Designing a minibinder against G/U mismatch-specific DNA glycosylase

The target is a bacterial G/U mismatch-specific DNA glycosylase: MQNRISSFPPIIDDHSRILILGSIPGIKSLEKQEYYAHPQNKFWKIIFELFGEELTMDYTEKINMLKKKQIALWDVIDSCERKGSLDSEIRNEEANQIIELLEKYPNVKTIFCNGGKSYKNLQKIIGNNFKTPFYLLPSTSPLHTISFERKFESWKLILNYL

The starting binder is: QEPPMTPLDAEALAALRQLLAQPNPDPQQFQDLIMYYMREDEQRQAEEWAQMSPEEREARRQLAEEFLGDDDDPPPQQ

Predicted structure:
């Protein structure tokens, strides 16, 4: 039997100004039911350092920080099927309703894609008339083997849109 | 387990810092810079993969499974 996995609901409210999109949650994130839960993922370290805040281990505080800083969070893929426990093959992807989300939350003016897979997945689901600017940022995953300093410096761009 | 700073990292950092020091950084120039260095990083990673033992390659594949595609296909060519 193939495992069907589902991404998380968006973290978003009426004050959100930017949307950060991943592709789909990894295994550790699914186990904890938390965005970017893998200990080696630098997402939370980057976000908290961008605002000069001390990183917390409390997920509720992480979510509150995003909302306070007007940052929304979601993934491009709503659900997909995985083959086996170590199988990297992802099949039968169903996309999240990104366009509908942006219509509901019109203060979101800019999208930042966490990594190339998110960027490519978004390009596949948007039509010719998609109006929201979206930009690629280097993945916060350890599999993207550039230095933390380079990831952090690249991610500073989001500050210009808050 | 942070990766060490490479010469490519140093070059990219200098370019990013110069662009971000502008009062209103042009997002297209920023995007071009990100995509340029991501292509260079893909070449570096392919060369590293070619030098890996079968054990190292398997360990890399297993790590990739933990992330389910948060990982890094090449950016689109411009």
């Amino acid at each position: 039997m193939q495992n069907r996995i589902s991404s998380f609901p968006p973290i978003i409210d009426d004050h959100s100004r930017i949307l950060i999109l991943g592709s789909i949650p990894g295994i550790k994130s699914l186990e904890k039911q938390e965005y970017y839960a893998h200990p080696q993922n630098k997402f939370w370290k980057i976000i908290f350092e961008l605002f000069g805040e001390e990183l917390t281990m409390d997920y509720t505080e992480k979510i509150n920080m995003l909302k306070k800083k007007q940052i929304a969070l979601w993934d491009v893929i709503d659900s997909c099927e995985r083959k086996g426990s170590l199988d990297s093959e992802i099949r039968n992807e169903e996309a999240n309703q990104i366009i509908e989300l942006l219509e509901k939350y019109p203060n979101v003016k800019t999208i930042f894609c966490n990594g190339g897979k998110s960027y490519k997945n978004l390009q596949k689901i948007i039509g010719n008339n998609f109006k929201t600017p979206f930009y690629l940022l280097p993945s916060t995953s350890p599999l993207h083997t550039i230095s933390f300093e380079r990831k952090f410096e690249s991610w500073k761009l989001i500050l210009n849109y808050l | 387990q942070e990766p060490p700073m490479t010469p490519l990292d140093a070059e990219a950092l200098a370019a990013l810092r110069q662009l971000l020091a502008q009062p209103n950084p042009d997002p297209q120039q920023f995007q071009d810079l990100i995509m340029y260095y991501m292509r260079e990083d893909e070449q570096r990673q392919a060369e590293e993969w070619a030098q890996m033992s079968p054990e190292e390659r398997e360990a890399r594949r297993q790590l990739a499974e933990e992330f389910l595609g948060d990982d890094d296909d090449p950016p689109p060519q411009q």

All structures and binding outcomes here are computer predictions, not measurements.

Round 1 tries G69->D. With this edit present, the binder's hold on the target is predicted to stay about the same. The loop glycine only grazes the target's S23 and K117, and aspartate still only grazes K117, forming no salt bridge. The starting design remains the incumbent, the best so far, on which the next edit is made.

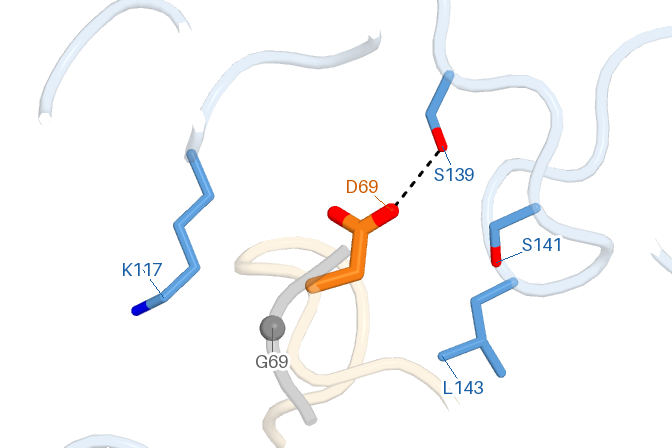
G69->D near target K117, S139, S141 and L143, with the old side chain gray, the new one orange and target residues blue. Each close-up shows one of several predicted models, with close polar atoms joined by dashes; the description keeps to bonds found in a majority of the models.

In round 2, were the binder to take on E65->H, we would expect little change in binding. This helix 3 position trades contact with the target's L86 for D87 while keeping S88, apparently an even exchange. The incumbent stays.

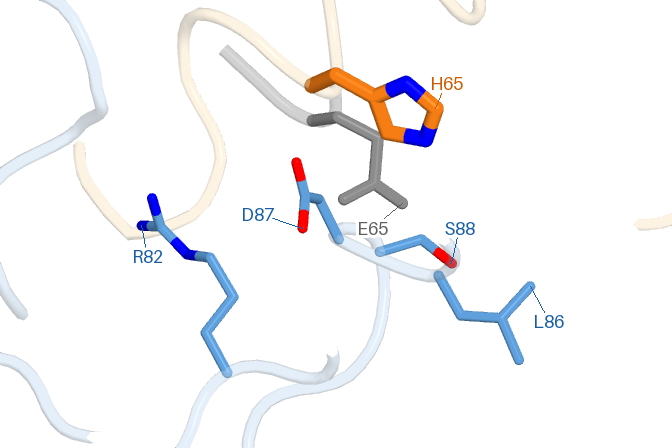
E65->H beside target R82, L86, D87 and S88.

Think of round 3's Q31->N as a predicted upgrade to binding. In helix 2, glutamine rests against the target's Y135 and L136 and hydrogen-bonds to the L136 backbone. Asparagine keeps all this, meets the target's Y119, and adds hydrogen bonds to Y119 and the F134 backbone. Being one carbon shorter probably places the amide where it can reach several partners. N31 joins the incumbent.

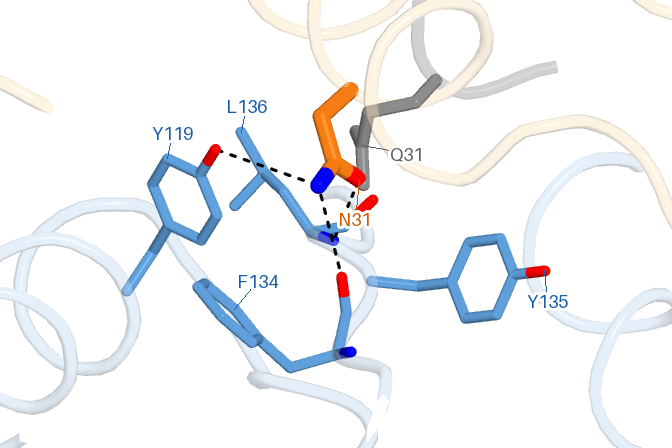
Q31->N among target Y119, F134, Y135 and L136.

For L20->R in round 4, the predicted outcome is a loss of affinity. The helix 1 leucine lies against the target's E153 and L157. Arginine forms a salt bridge with E153, bonds to its backbone and touches target K156, but leaves L157. An exposed charge pair seems a poor substitute for that nonpolar contact, and leucine stays.

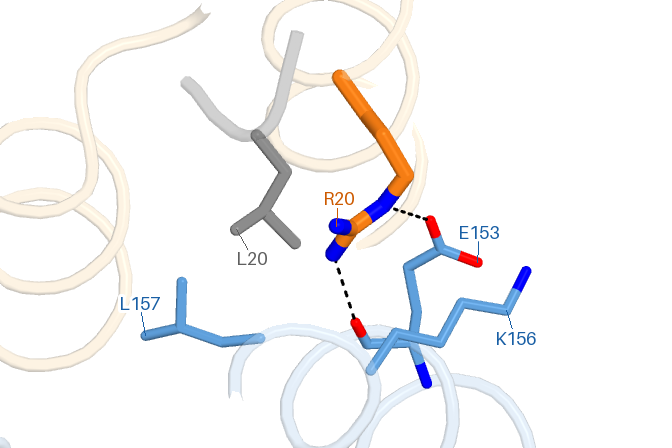
L20->R with target E153, K156 and L157.

Round 5 pairs L13->I with L68->P. Provided both are present, the binder's hold is predicted to tighten. In helix 1, isoleucine meets the same target residues as leucine: E149, R150 and E153. In the loop after helix 3, proline keeps the target's I27 and R82 and adds I5 and G26, while the binder's G69 and D70 gain hydrogen bonds to target S88 and S141. Proline may steady this loop, but neither edit is tested alone. Both enter the incumbent.

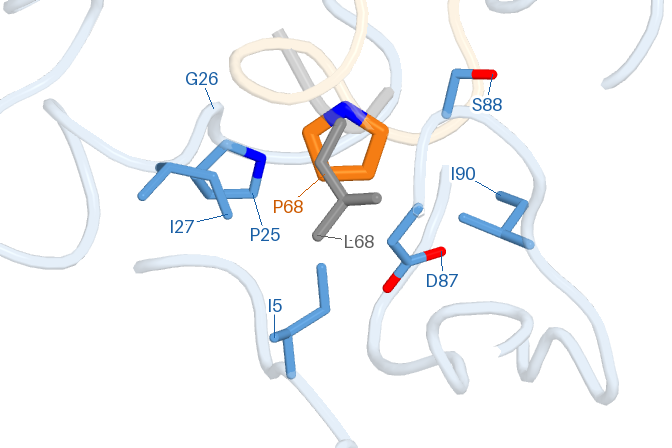
L68->P with target I5, P25, G26, I27 and S88.

Round 6 returns to L20->R. Were the new incumbent to take it on, the modelled result would be a loss of binding. Arginine again exchanges the target's L157 for a salt bridge with E153, and sits near the like charge of K156. The binder's P23 and P25 also lose backbone hydrogen bonds to target N160 and Y135, suggesting that the disturbance spreads to the next loop. The edit is dropped.

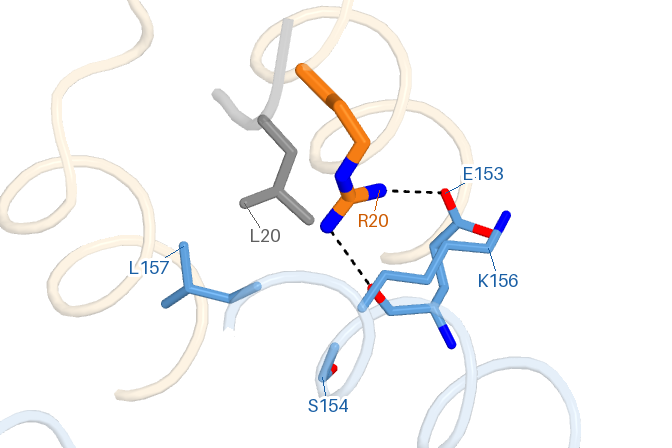
L20->R beside target E153, S154, K156 and L157.

Think of L20->R with D71->K, in round 7, as a predicted downgrade. Arginine behaves as before, and lysine in the binder's tail gives up aspartate's salt bridge to the target's K120. Since the arginine edit is unfavorable by itself, we cannot assign a cost to the charge reversal. Neither is kept.

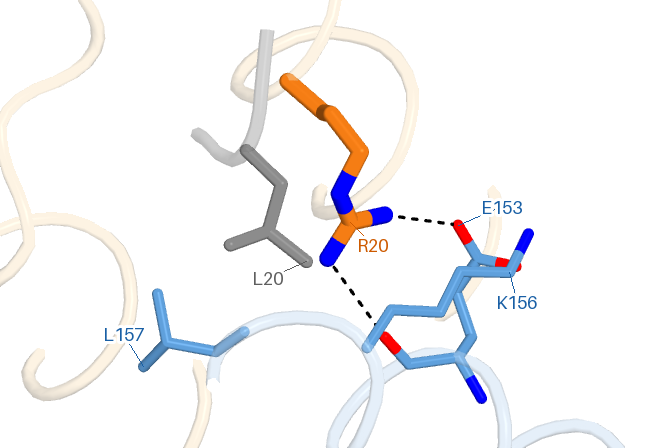
L20->R against target E153, K156 and L157.

For L16->I and I34->M in round 8, the prediction is essentially unchanged affinity. In helix 1, isoleucine preserves the contacts with the target's E153 and S154. In helix 2, methionine keeps target L136 but leaves P138. Both replacements are nonpolar, which may explain the tolerance. The incumbent stands.

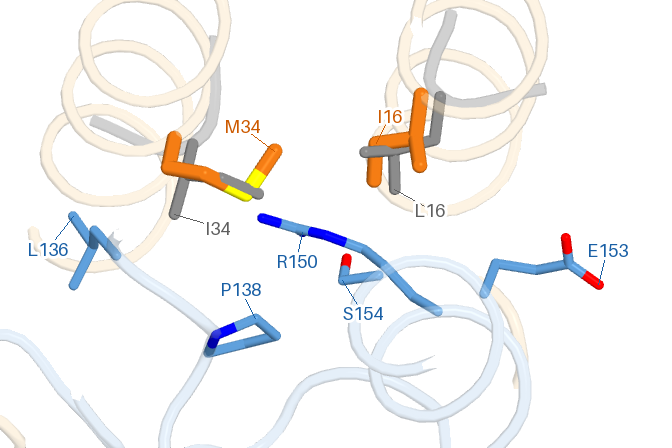
L16->I and I34->M with target L136, P138, R150, E153 and S154.

Round 9 combines E48->D and R60->F. With both present, the binder's grip should hold about steady, by prediction. Position 48, in helix 2, loses only a glancing contact with the target's T145. In helix 3, phenylalanine leans on target L143 where arginine hydrogen-bonded to its backbone, perhaps a comparable contribution. Neither edit is adopted.

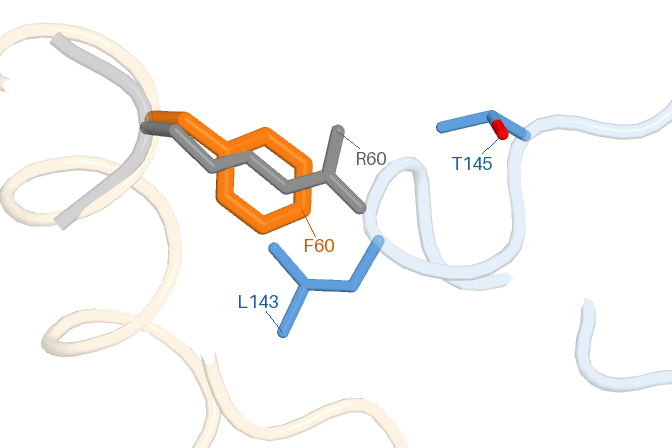
R60->F near target L143 and T145.

Were the binder to take on D26->T in round 10, computed binding would hardly change. This loop aspartate only brushes the target's Y135, and threonine finds no lasting partner. Nearby contacts disappear, including binder L20 against target L157, and the structures do not explain why that costs so little. The incumbent stays.

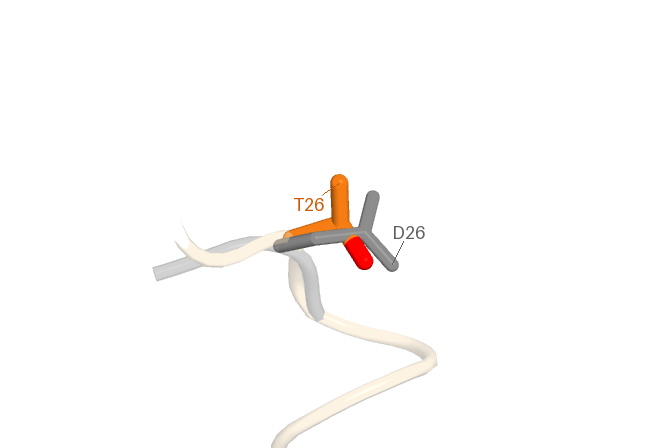
D26->T, with no target residue close enough to draw.

Think of round 11's L16->M and L20->E as a downgrade to predicted binding. Methionine retains the target's E153 and S154, while glutamate abandons L157 and brings its negative charge close to E153. Position 20 is the likelier cause, since the oppositely charged arginine also loses L157, though the pairing leaves this unproven. Both leucines stay.

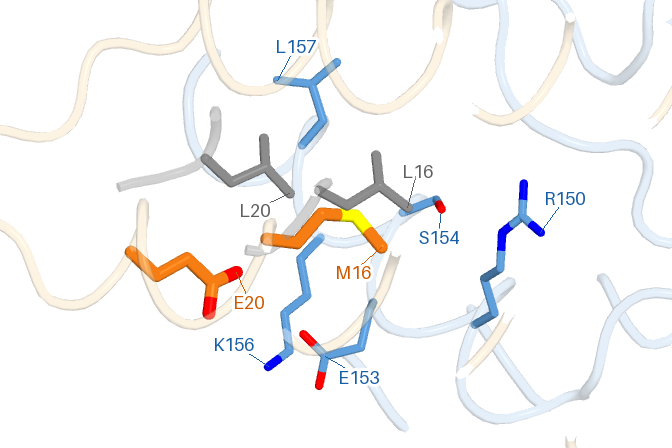
L16->M and L20->E with target R150, E153, S154, K156 and L157.

For I34->L and P68->E in round 12, the predicted outcome is lower affinity. Leucine covers the target's L136 and P138 as isoleucine does. Glutamate gains a salt bridge to target R82 but gives up proline's contacts with I5, G26 and I27. That lost packing is a plausible cause, although it is not isolated. The pair is discarded.

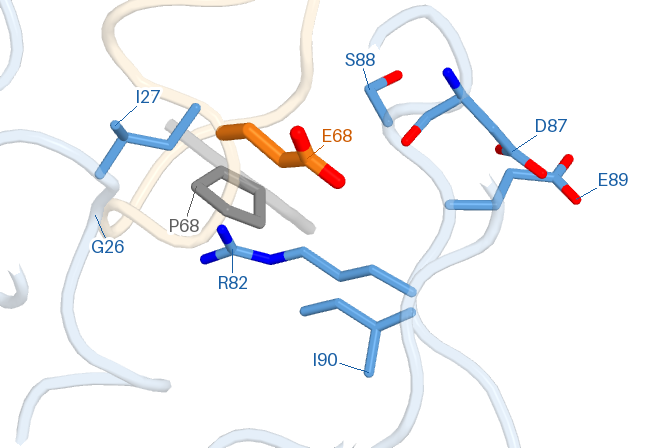
P68->E near target G26, I27, R82 and S88.

Round 13 brings P3->T and R60->K. Provided both are present, the modelled hold stays much the same. Near the binder's N terminus, threonine shifts contact from the target's T145 and I146 to I146 and S147. Lysine loses arginine's hydrogen bond to the target's L143 backbone, so, as in round 9, that bond looks dispensable. The incumbent is unchanged.

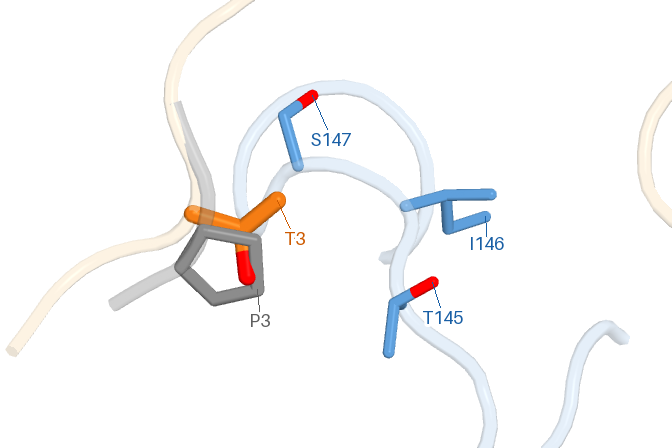
P3->T beside target T145, I146 and S147.

In round 14, were the binder to take on D70->Q and D71->E, we would expect similar binding. Glutamine stays against the target's L143 and moves its hydrogen bond from S141 to S23. Glutamate preserves the salt bridge to target K120. The tail thus keeps the same kinds of interaction, and the incumbent retains both aspartates.

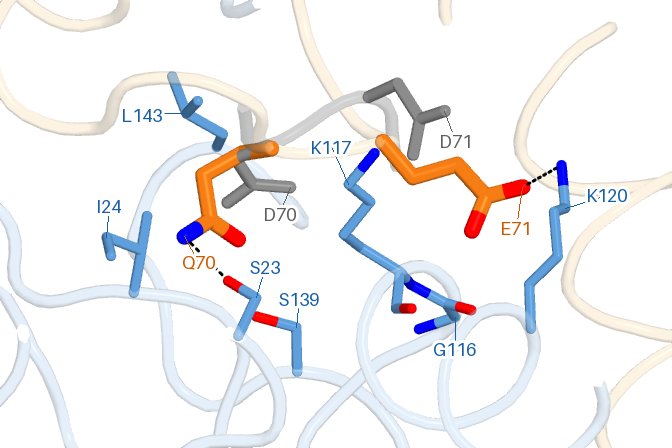
D70->Q and D71->E with target S23, K117, K120, S139 and L143.

Think of Y37->W with D71->N, in round 15, as a computed downgrade. In helix 2, tyrosine merely skims the target's R150, whereas tryptophan presses against P138, I146 and R150. Asparagine replaces the salt bridge to target K120 with a hydrogen bond to S88. The binder's P3 also loses target T145 and I146. Either crowding by the larger ring or the missing charge could be responsible, and neither edit is kept.

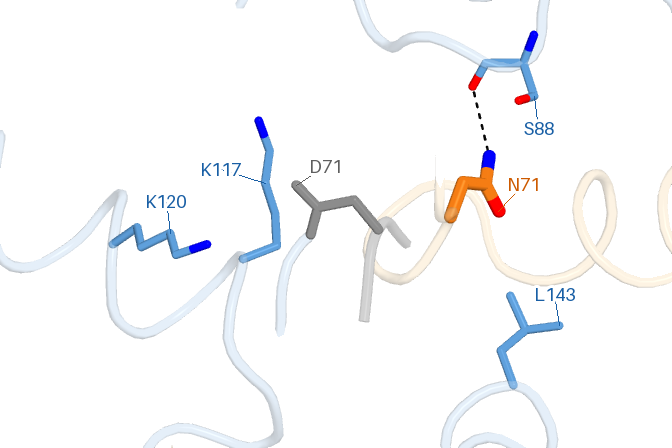
D71->N near target S88, K117, K120 and L143.

For L16->K and D71->V in round 16, the prediction is a loss of affinity. Lysine hydrogen-bonds to the target's S154 but forfeits leucine's packing against E153 and S154. Valine touches target L143 and cannot pair with K120. Each edit changes the chemistry of its contact, so either may contribute. The incumbent stands.

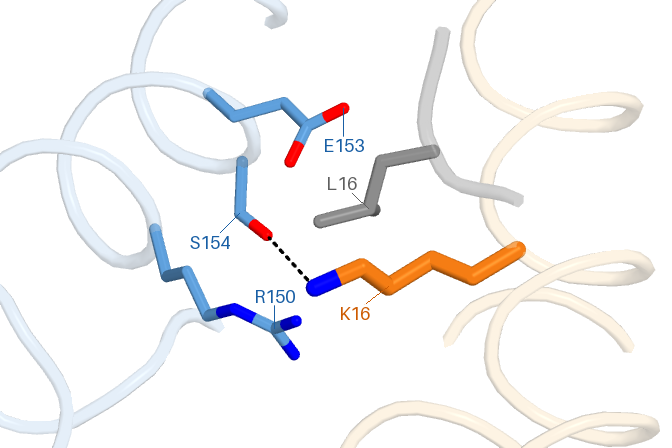
L16->K with target R150, E153 and S154.

Round 17 tests F30->L. With it present, the binder's hold is predicted to loosen greatly. The helix 2 phenylalanine spans the target's Y135, L137 and L157, while leucine reaches only L157. The binder's P23 and P25 lose their backbone hydrogen bonds too. Being nonpolar is apparently not enough here, and the patch seems to need the ring's breadth. F30 stays.

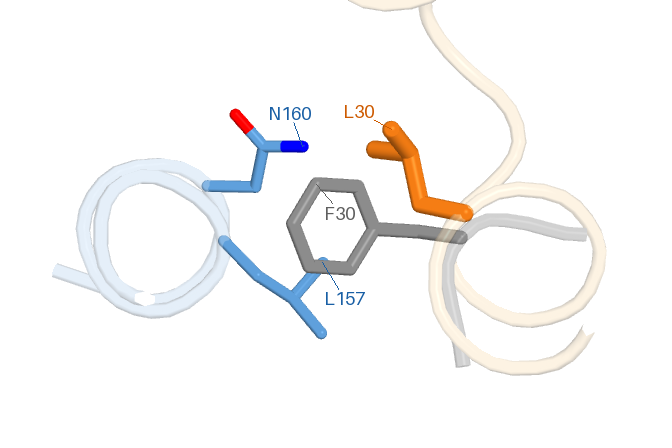
F30->L near target L157 and N160, with the old binder laid onto the new pose.

Were the binder to take on D41->G in round 18, the predicted result would be weaker binding. The helix 2 aspartate touches the target's H144 and forms a salt bridge with R150. Glycine does neither, and the binder's R44 loses its hydrogen bond to target T145. Glycine may also make the helix less stable. The edit is dropped.

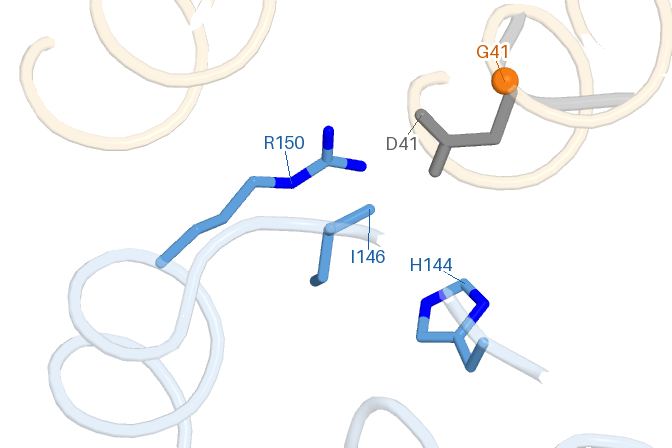
D41->G beside target H144, I146 and R150.

The best design overall is the incumbent from round 5, carrying Q31->N, L13->I and L68->P. It is predicted to bind better than the start, with a confidently modelled interface.

Its sequence is: QEPPMTPLDAEAIAALRQLLAQPNPDPQQFNDLIMYYMREDEQRQAEEWAQMSPEEREARRQLAEEFPGDDDDPPPQQ

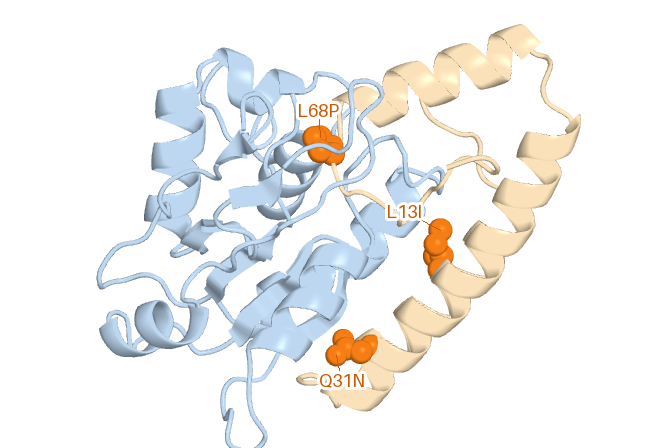
The final complex, with the target pale blue, the binder pale orange and side chains that differ from the start as orange spheres.

The predictions favor a binder with a broad aromatic side chain at position 30, lying across the target's Y135, L137 and L157. Beside it they favor asparagine at 31, bonding to target Y119 and the backbone of F134 and L136, and farther along, aspartate at 41 facing target R150. Leucine at binder position 20 suits the target's L157. Single edits support each of these choices.

Paired edits more tentatively favor nonpolar side chains at binder positions 13, 16 and 34, proline at 68 against the target's I5 and I27, and an acidic residue at 71 for target K120. Binder positions 3, 26, 48, 60, 65, 69 and 70 tolerate the replacements tried. The predictions argue against shrinking the binder's F30, removing its D41 side chain, or placing a charge at position 20, even when that charge buys a new salt bridge.